The target was a helix-turn-helix transcriptional regulator from Erysipelothrix, or possibly one domain of it: MEEHLTIKQMRHIKGLSQESAAKSVGLSREHLGRIEKDPEQLRKVKIDTILNLVNHYGFSIGDVYFFKQ

The starting binder was a nanobody of 124 residues: QVQLVESGGGLVQAGGSLTLSCVASGRTSIVALMGWFRQAPGKEREFVAAIMLRSGRTNYADSVKGRFTISRDDAKNTVYLQMNSLKPEETAVYYCAAIRNGRYVDPSGLDVYWGQGTQVTVSS

Computed backbone of the complex, before any changes:
């Protein structure tokens, strides 16, 4: 079983608000909110945006749970 | 479901070292990450360090990089925090945390399991 964290979990570990985290990578707070709760929205995000967000949190893309079956 | 027991806290002079330990028991198979947070008087609890339990990948707060090292033993139920070159501002209660795998996030339950905390006091 692979160990993965949601991007919401990563943000909570680092203690960042949606507003602060979104600002740091050029997203709106509302867009980050959609990404965190909607698997379809997360899957549509450009990979570079996900990499920037995850790297900002200090994790790797390989640590991310994408809500796959 | 997961119990965490910390040890290793105490009083140390600035520039000194301490090693904290955290032993996990219970349903540890649902845990993806273990880590350390700290809370100084009058401040919010803040992230210190974490380790992904399967891959071994580590994550550190910028303020502790190069001075603190998180590790685990092969039993995978114990994590350690080696704290070197301690500063007085690092005086805090240090908490062990276990973070549930995102696959098992329960909307009605706990996503994070916390230990009781261990006091670290760094005197000048």

The site took in the target's N-terminal stretch from Met1 to Thr6, the helix bearing Lys8, Gln9, His12, Ile13 and Lys14, a patch around Glu36, and residues between Tyr57 and Phe67. At the outset, the binder's CDR1 lay against target Glu3 and Phe59, its framework Phe37 and Phe47 met target Ile13, its CDR2 reached target Asp63, and its CDR3 hydrogen-bonded to the N-terminal stretch. Residues are numbered sequentially along each chain, not by an antibody scheme.

All structures and binding changes described here were predicted by computer, and none was observed experimentally.

## Trial 1: S108G and L110I

The binder's Ser108 and Leu110, both in CDR3, began with no steady hold on the target. Swapping them for glycine and isoleucine gave a better predicted binder, which became the parent sequence, the baseline for further swaps.

Gly108 hydrogen-bonded through its backbone to target Lys8 and to the backbone of Glu36. Ile110 packed against target Lys8 and His12, with a backbone hydrogen bond to Gln9. Binder Leu33 also gained target Ile13, and binder Pro107 gained target Pro39. Glycine allows unusual backbone angles and may have let the loop settle closer, though the two swaps were not separated.

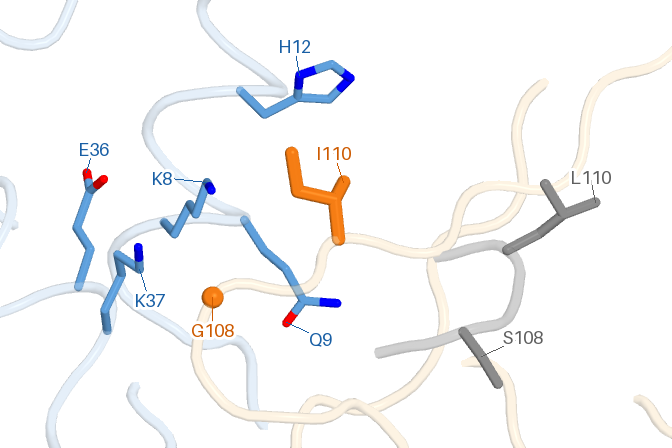
S108G and L110I near target Lys8, Gln9, His12 and Glu36, with the old binder laid onto the new pose, old side chains gray, new ones orange and target residues blue. The close-ups each come from a single predicted structure, whose polar contacts are dashed; the text follows the consensus of the predictions, so the two can differ.

## Trial 2: N101S and D111G

In CDR3, Asn101 hydrogen-bonded to the backbone of target Glu2, while Asp111 had no lasting contact. The double swap ranked higher and was kept in the parent sequence.

Ser101 bonded to the backbone of target His4 instead, and Gly111 remained out of contact. The shorter polar side chain may have fitted the N-terminal stretch better, or removing the aspartate may have eased the loop's shape.

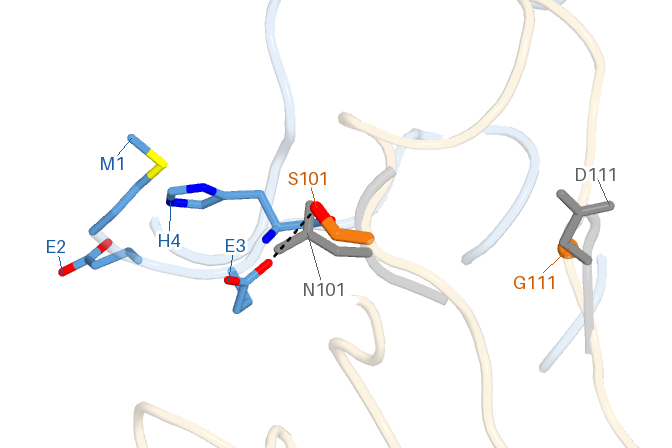
N101S and D111G, with target Met1 through His4.

## Trial 3: A32S and G102A

Ala32 in CDR1 rested on target Glu3, and Gly102 in CDR3 shared a backbone hydrogen bond with target His4. Enlarging both slightly was a predicted loss.

Ser32 only grazed the target. Ala102 kept the bond and added contact with target Leu5 and Tyr65, but binder Gly108 lost its link to target Glu36. Even a methyl group at 102 may have nudged CDR3 out of place, although Ser32 could also have been responsible.

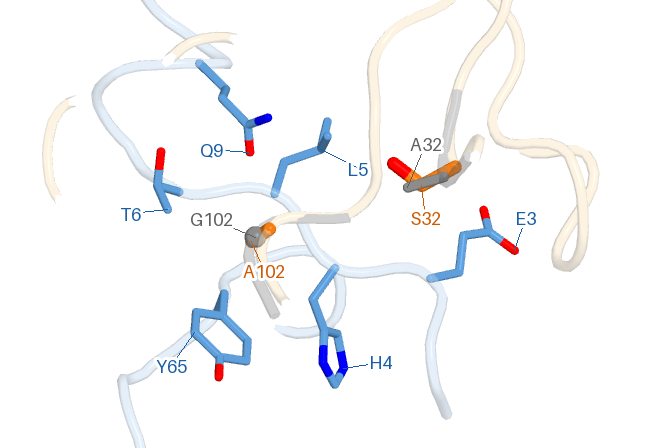
A32S and G102A, with target Glu3, His4, Leu5 and Tyr65.

## Trial 4: L33H

Leu33 in CDR1 sat among three hydrophobic target residues, Leu5, Ile13 and Phe59. With histidine there, the design ranked far lower.

No reliable pose emerged, so there were no new contacts to read. The patch probably could not accommodate a rigid ring whose polar nitrogens needed hydrogen-bond partners.

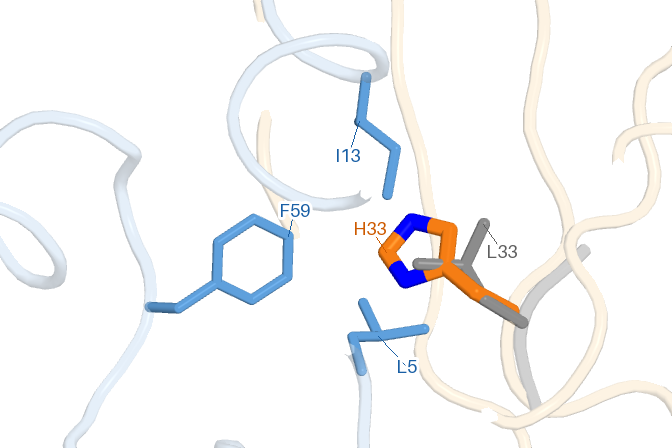
L33H, with target Leu5, Ile13 and Phe59.

## Trial 5: R103F

Arg103 in CDR3 lay against target Tyr65. Phenylalanine in its place was predicted to be harmless, but brought no clear gain and was not kept.

The ring touched both Tyr65 and Glu2 of the target, and binder Asn59 added packing on target Lys14. Arginine and phenylalanine both offer a flat surface to a tyrosine, which may have mattered more here than charge.

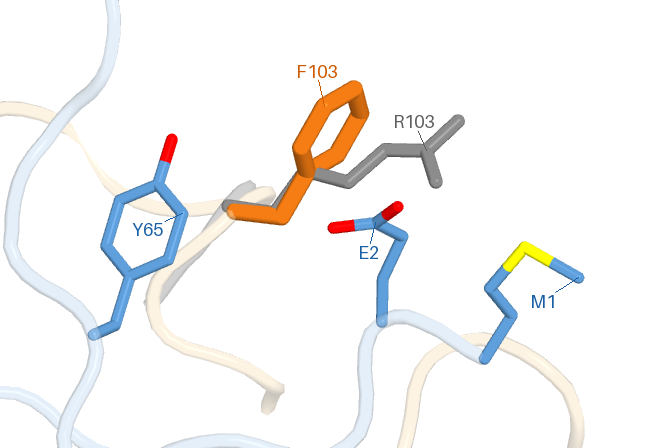
R103F, with target Met1, Glu2 and Tyr65.

## Trial 6: G102L and P107F

Both swaps fell in CDR3, where Gly102 bonded to the backbone of target His4 and Pro107 touched target Lys37, Pro39 and Phe67. The result was a much poorer predicted binder.

Leu102 kept the bond and met target Thr6 and Tyr65, while Phe107 spread over target Thr6, Glu36 through Pro39, and Leu42. However, binder Arg103 left target Tyr65, and binder Gly108 lost its bond to target Glu36. The extra bulk probably displaced the loop, a reminder that a side chain can touch more of the target while the whole fits less well.

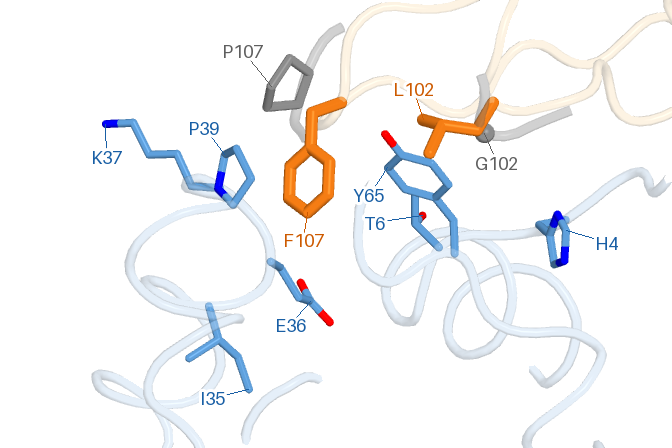
G102L and P107F, with target His4, Thr6, Glu36, Lys37, Pro39 and Tyr65.

## Trial 7: L33W and R54F

Binder Leu33 filled the target's Leu5, Ile13 and Phe59 patch, whereas Arg54 in CDR2 only brushed the target's first three residues. Putting aromatic rings at both positions produced a large predicted loss.

Phe54 engaged target Met1 and Glu3, but Trp33 no longer reached target Phe59. The binder's Phe37, Phe47 and Met52 also lost target Ile13, Lys14 and Asp63, respectively. Tryptophan may have been too large and propped the surfaces apart. Together with the histidine result, this suggested that shape mattered at 33 as well as hydrophobicity.

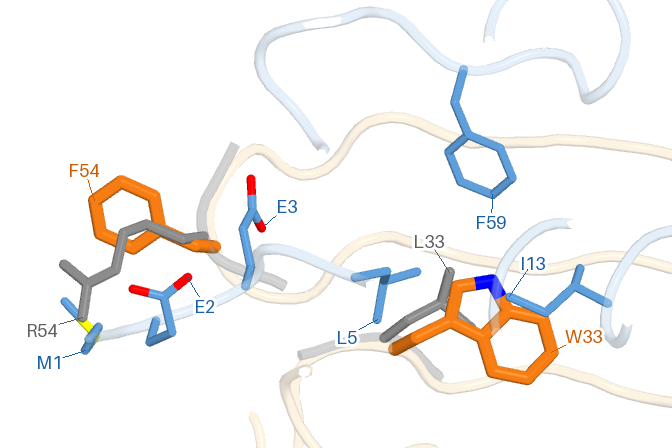
L33W and R54F, with target Met1, Glu3, Leu5, Ile13 and Phe59.

## Trial 8: R54H

Here binder Arg54, with its glancing contact on target Met1, Glu2 and Glu3, was swapped alone. The design ranked about the same, and the parent sequence stood.

His54 packed on target Glu3. Despite the nearby glutamates, arginine's charge apparently contributed little. Tolerance of a ring here also pointed toward Trp33 in the previous trial, without proving it.

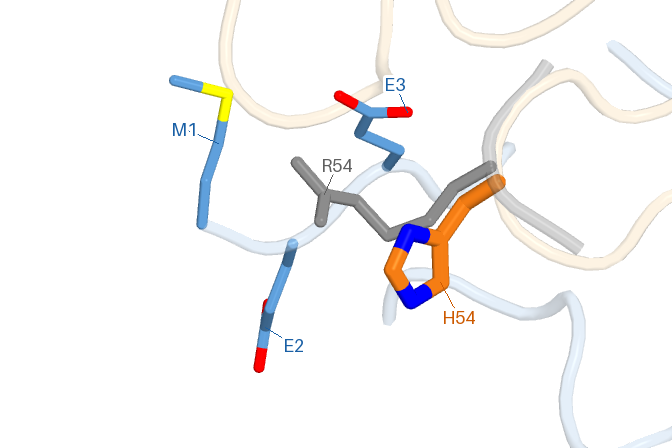
R54H, with target Met1, Glu2 and Glu3.

## Trial 9: R57K and N59Y

In CDR2, Arg57 lay on target Ser60 and formed a salt bridge with target Asp63. Binder Asn59 hydrogen-bonded to target Lys14 and the backbones of Tyr57 and Gly58. The swapped design ranked worse.

Lys57 preserved the salt bridge. Tyr59 met target Phe59 and bonded to Asp63, but asparagine's hydrogen bonds were gone, and binder Leu33 lost its entire hydrophobic patch. A compact amide can donate and accept hydrogen bonds at once, and the longer tyrosine may have shifted the binder, though a role for Lys57 was not excluded.

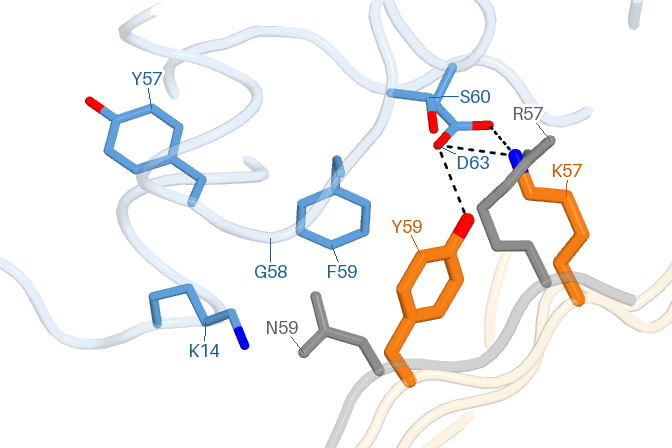
R57K and N59Y, with target Lys14, Tyr57 through Ser60, and Asp63.

## Trial 10: A32K and G102V

These swaps revisited binder Ala32, on target Glu3, and binder Gly102, bonded to target His4. The pair was predicted to be very harmful.

The complex could not be modelled with confidence. Lysine might have paired with Glu3, but its length, or valine's branching close to the backbone, probably demanded more room than was available.

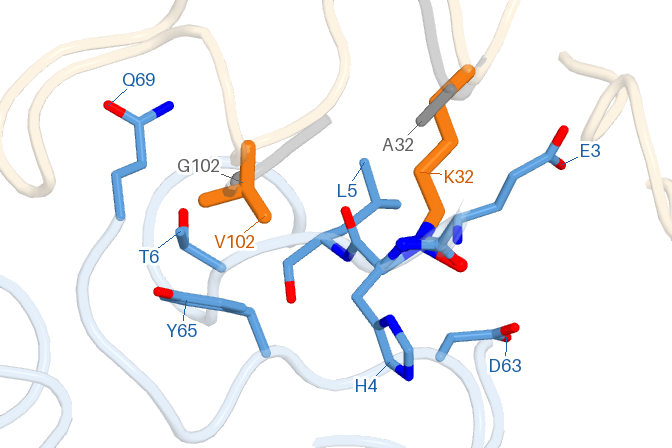
A32K and G102V, with target Glu3, His4, Leu5 and Tyr65.

## Trial 11: R57P and I110K

Binder Arg57 supplied the salt bridge to target Asp63, and binder Ile110 lay on target Lys8 and His12 while bonding to Gln9. This variant ranked far below the parent sequence.

It had no dependable pose. Proline removed the charge and constrained the CDR2 backbone, while lysine brought a positive charge toward target Lys8. Either could have been enough.

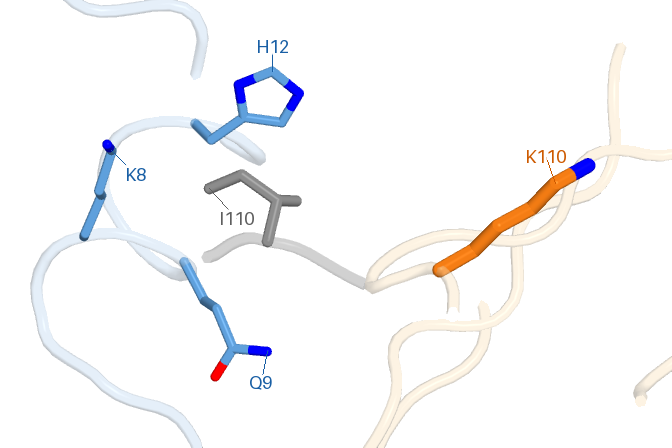
I110K, with the variant laid onto the earlier design's pose beside target Lys8, Gln9 and His12.

## Trial 12: S101F and G102R

The CDR3 neighbours Ser101 and Gly102 both hydrogen-bonded to the backbone of target His4. Replacing them gave a far poorer predicted binder.

Its placement on the target was uncertain. Phenylalanine lacked serine's hydroxyl, and two large side chains probably obstructed the close approach that backbone pairing requires.

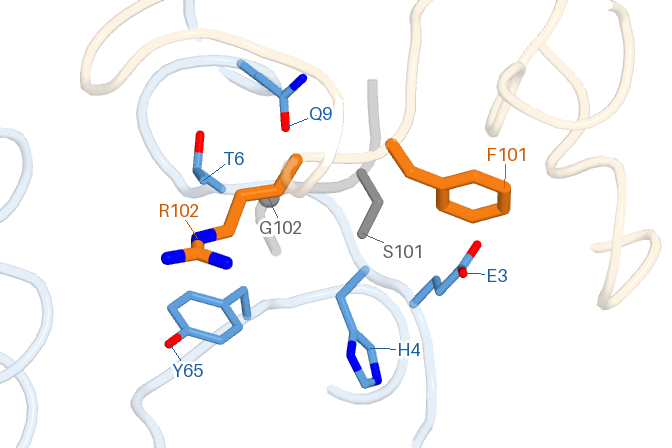
S101F and G102R, with target Glu3, His4, Thr6, Gln9 and Tyr65.

## Trial 13: R103H and G109A

In CDR3, Arg103 rested on target Tyr65 and Gly109 skimmed target Gln9. The predicted effect was neutral, and neither swap was kept.

His103 touched target Glu2 and Tyr65, as phenylalanine had, again suggesting that a flat side chain sufficed. Ala109 stayed at the margin of the interface, where there seemed to be room for a methyl group.

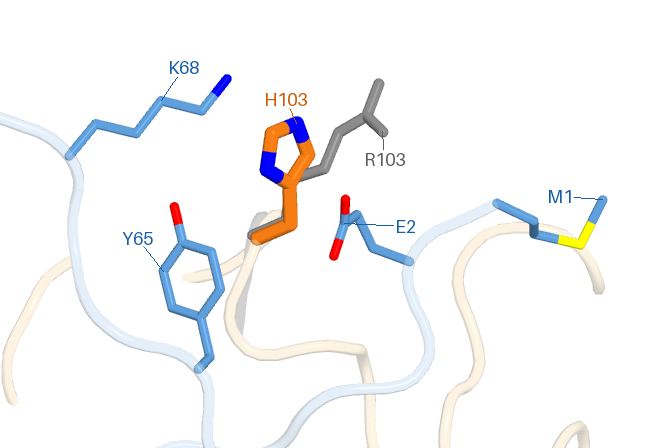
R103H, with target Met1, Glu2, Tyr65 and Lys68.

## Trial 14: I110H

Binder Ile110 packed against target Lys8 and His12, its backbone bonded to Gln9. The histidine version ranked lower.

His110 kept all of those contacts. Yet binder Leu33 lost target Ile13, Pro107 lost target Pro39, and Gly108 lost target Glu36, all gains from the first trial. Since the original leucine also lacked them, isoleucine's particular branched shape may have helped seat the loop.

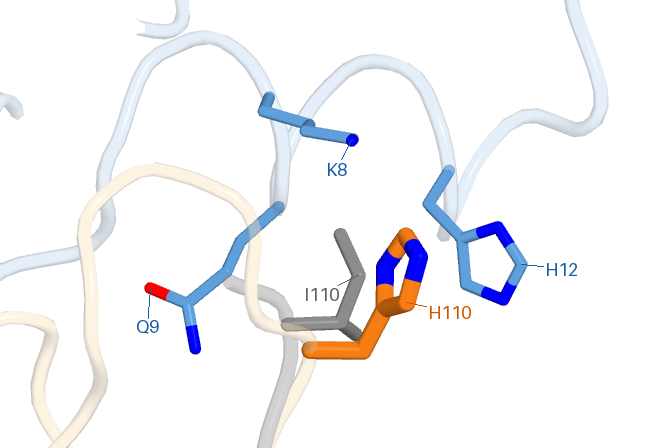
I110H, with target Lys8, Gln9 and His12.

## Trial 15: I99F

Ile99, near the start of CDR3, touched target Ile13. Phenylalanine was predicted to be helpful and entered the parent sequence.

Phe99 retained Ile13 and also reached target His12, with no contacts lost elsewhere. The larger ring probably filled spare space along this helix, and as a lone swap it could be credited with the predicted gain.

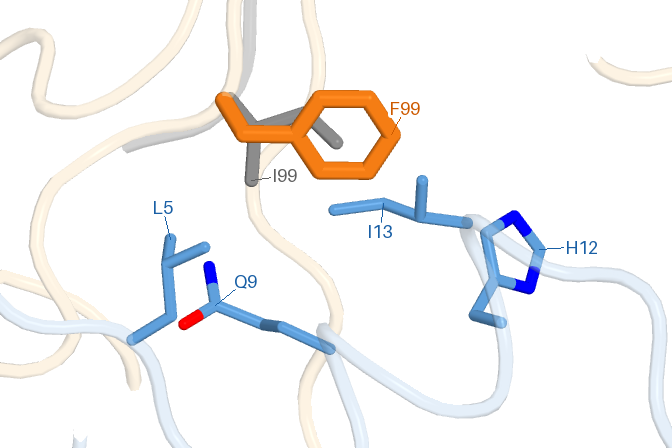
I99F, with target Leu5, Gln9, His12 and Ile13.

## Trial 16: D106N

Asp106 in CDR3 had no persistent contact with the target. Changing it to the uncharged amide left the ranking essentially level, so the swap was dropped.

Asn106 only just reached target Phe67, and binder Ser101 stopped packing on target Glu2. The charge at this peripheral position seemed to matter little.

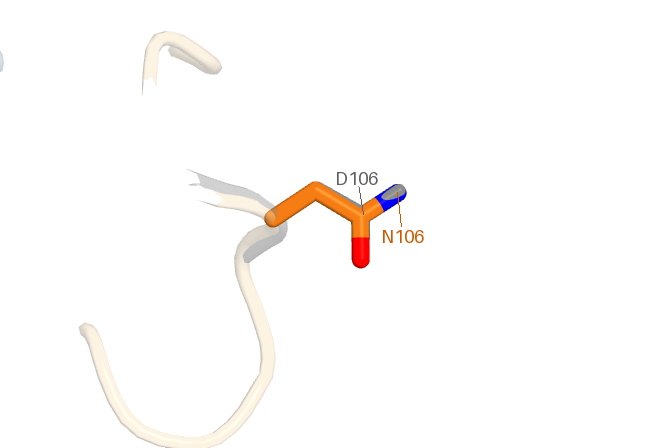
D106N, with no target residue close enough to be drawn.

## The resulting design

The best design came from trial 15 and carried I99F, N101S, S108G, L110I and D111G, all in CDR3. It ranked far higher than the start and had a confidently predicted interface.

Its sequence was: QVQLVESGGGLVQAGGSLTLSCVASGRTSIVALMGWFRQAPGKEREFVAAIMLRSGRTNYADSVKGRFTISRDDAKNTVYLQMNSLKPEETAVYYCAAFRSGRYVDPGGIGVYWGQGTQVTVSS

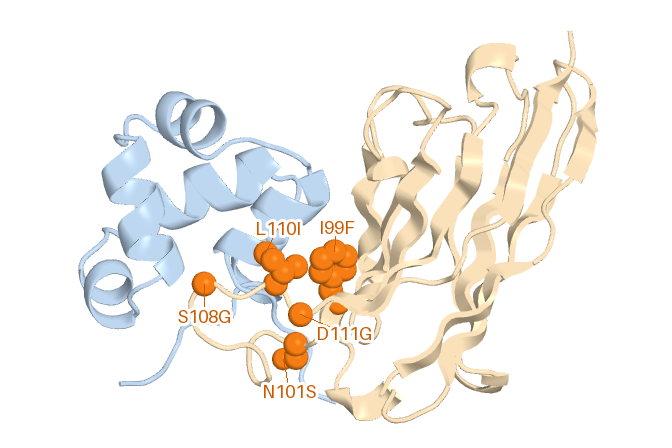
The whole final complex, with the target pale blue, the binder pale orange and the side chains that differ from the start as orange spheres.

## What this target wants

The predictions favored a hydrophobic centre around target Leu5, Ile13 and Phe59, met by binder Leu33 and supported by Phe37, Phe47 and Met52. Along the helix carrying target Lys8 and His12, they favored phenylalanine at binder position 99 and isoleucine at 110.

Around that centre, the best-ranked design used small residues and hydrogen bonds: binder Ser101 and Gly102 against target His4, Gly108 against target Glu36, and Asn59 against target Lys14 and the Tyr57 and Gly58 backbones. Binder Arg57 paired with target Asp63. Binder positions 54, 103, 106 and 109 tolerated the modest swaps described, without predicted gain.

The predictions argued against histidine at binder positions 33 and 110. With less certainty, because these swaps came in pairs, they disfavored enlarging Ala32, Leu33, Asn59, Ser101, Gly102 or Pro107, and placing proline at 57 or lysine at 110. Added bulk was favored only where it extended the packing and left the other contacts intact.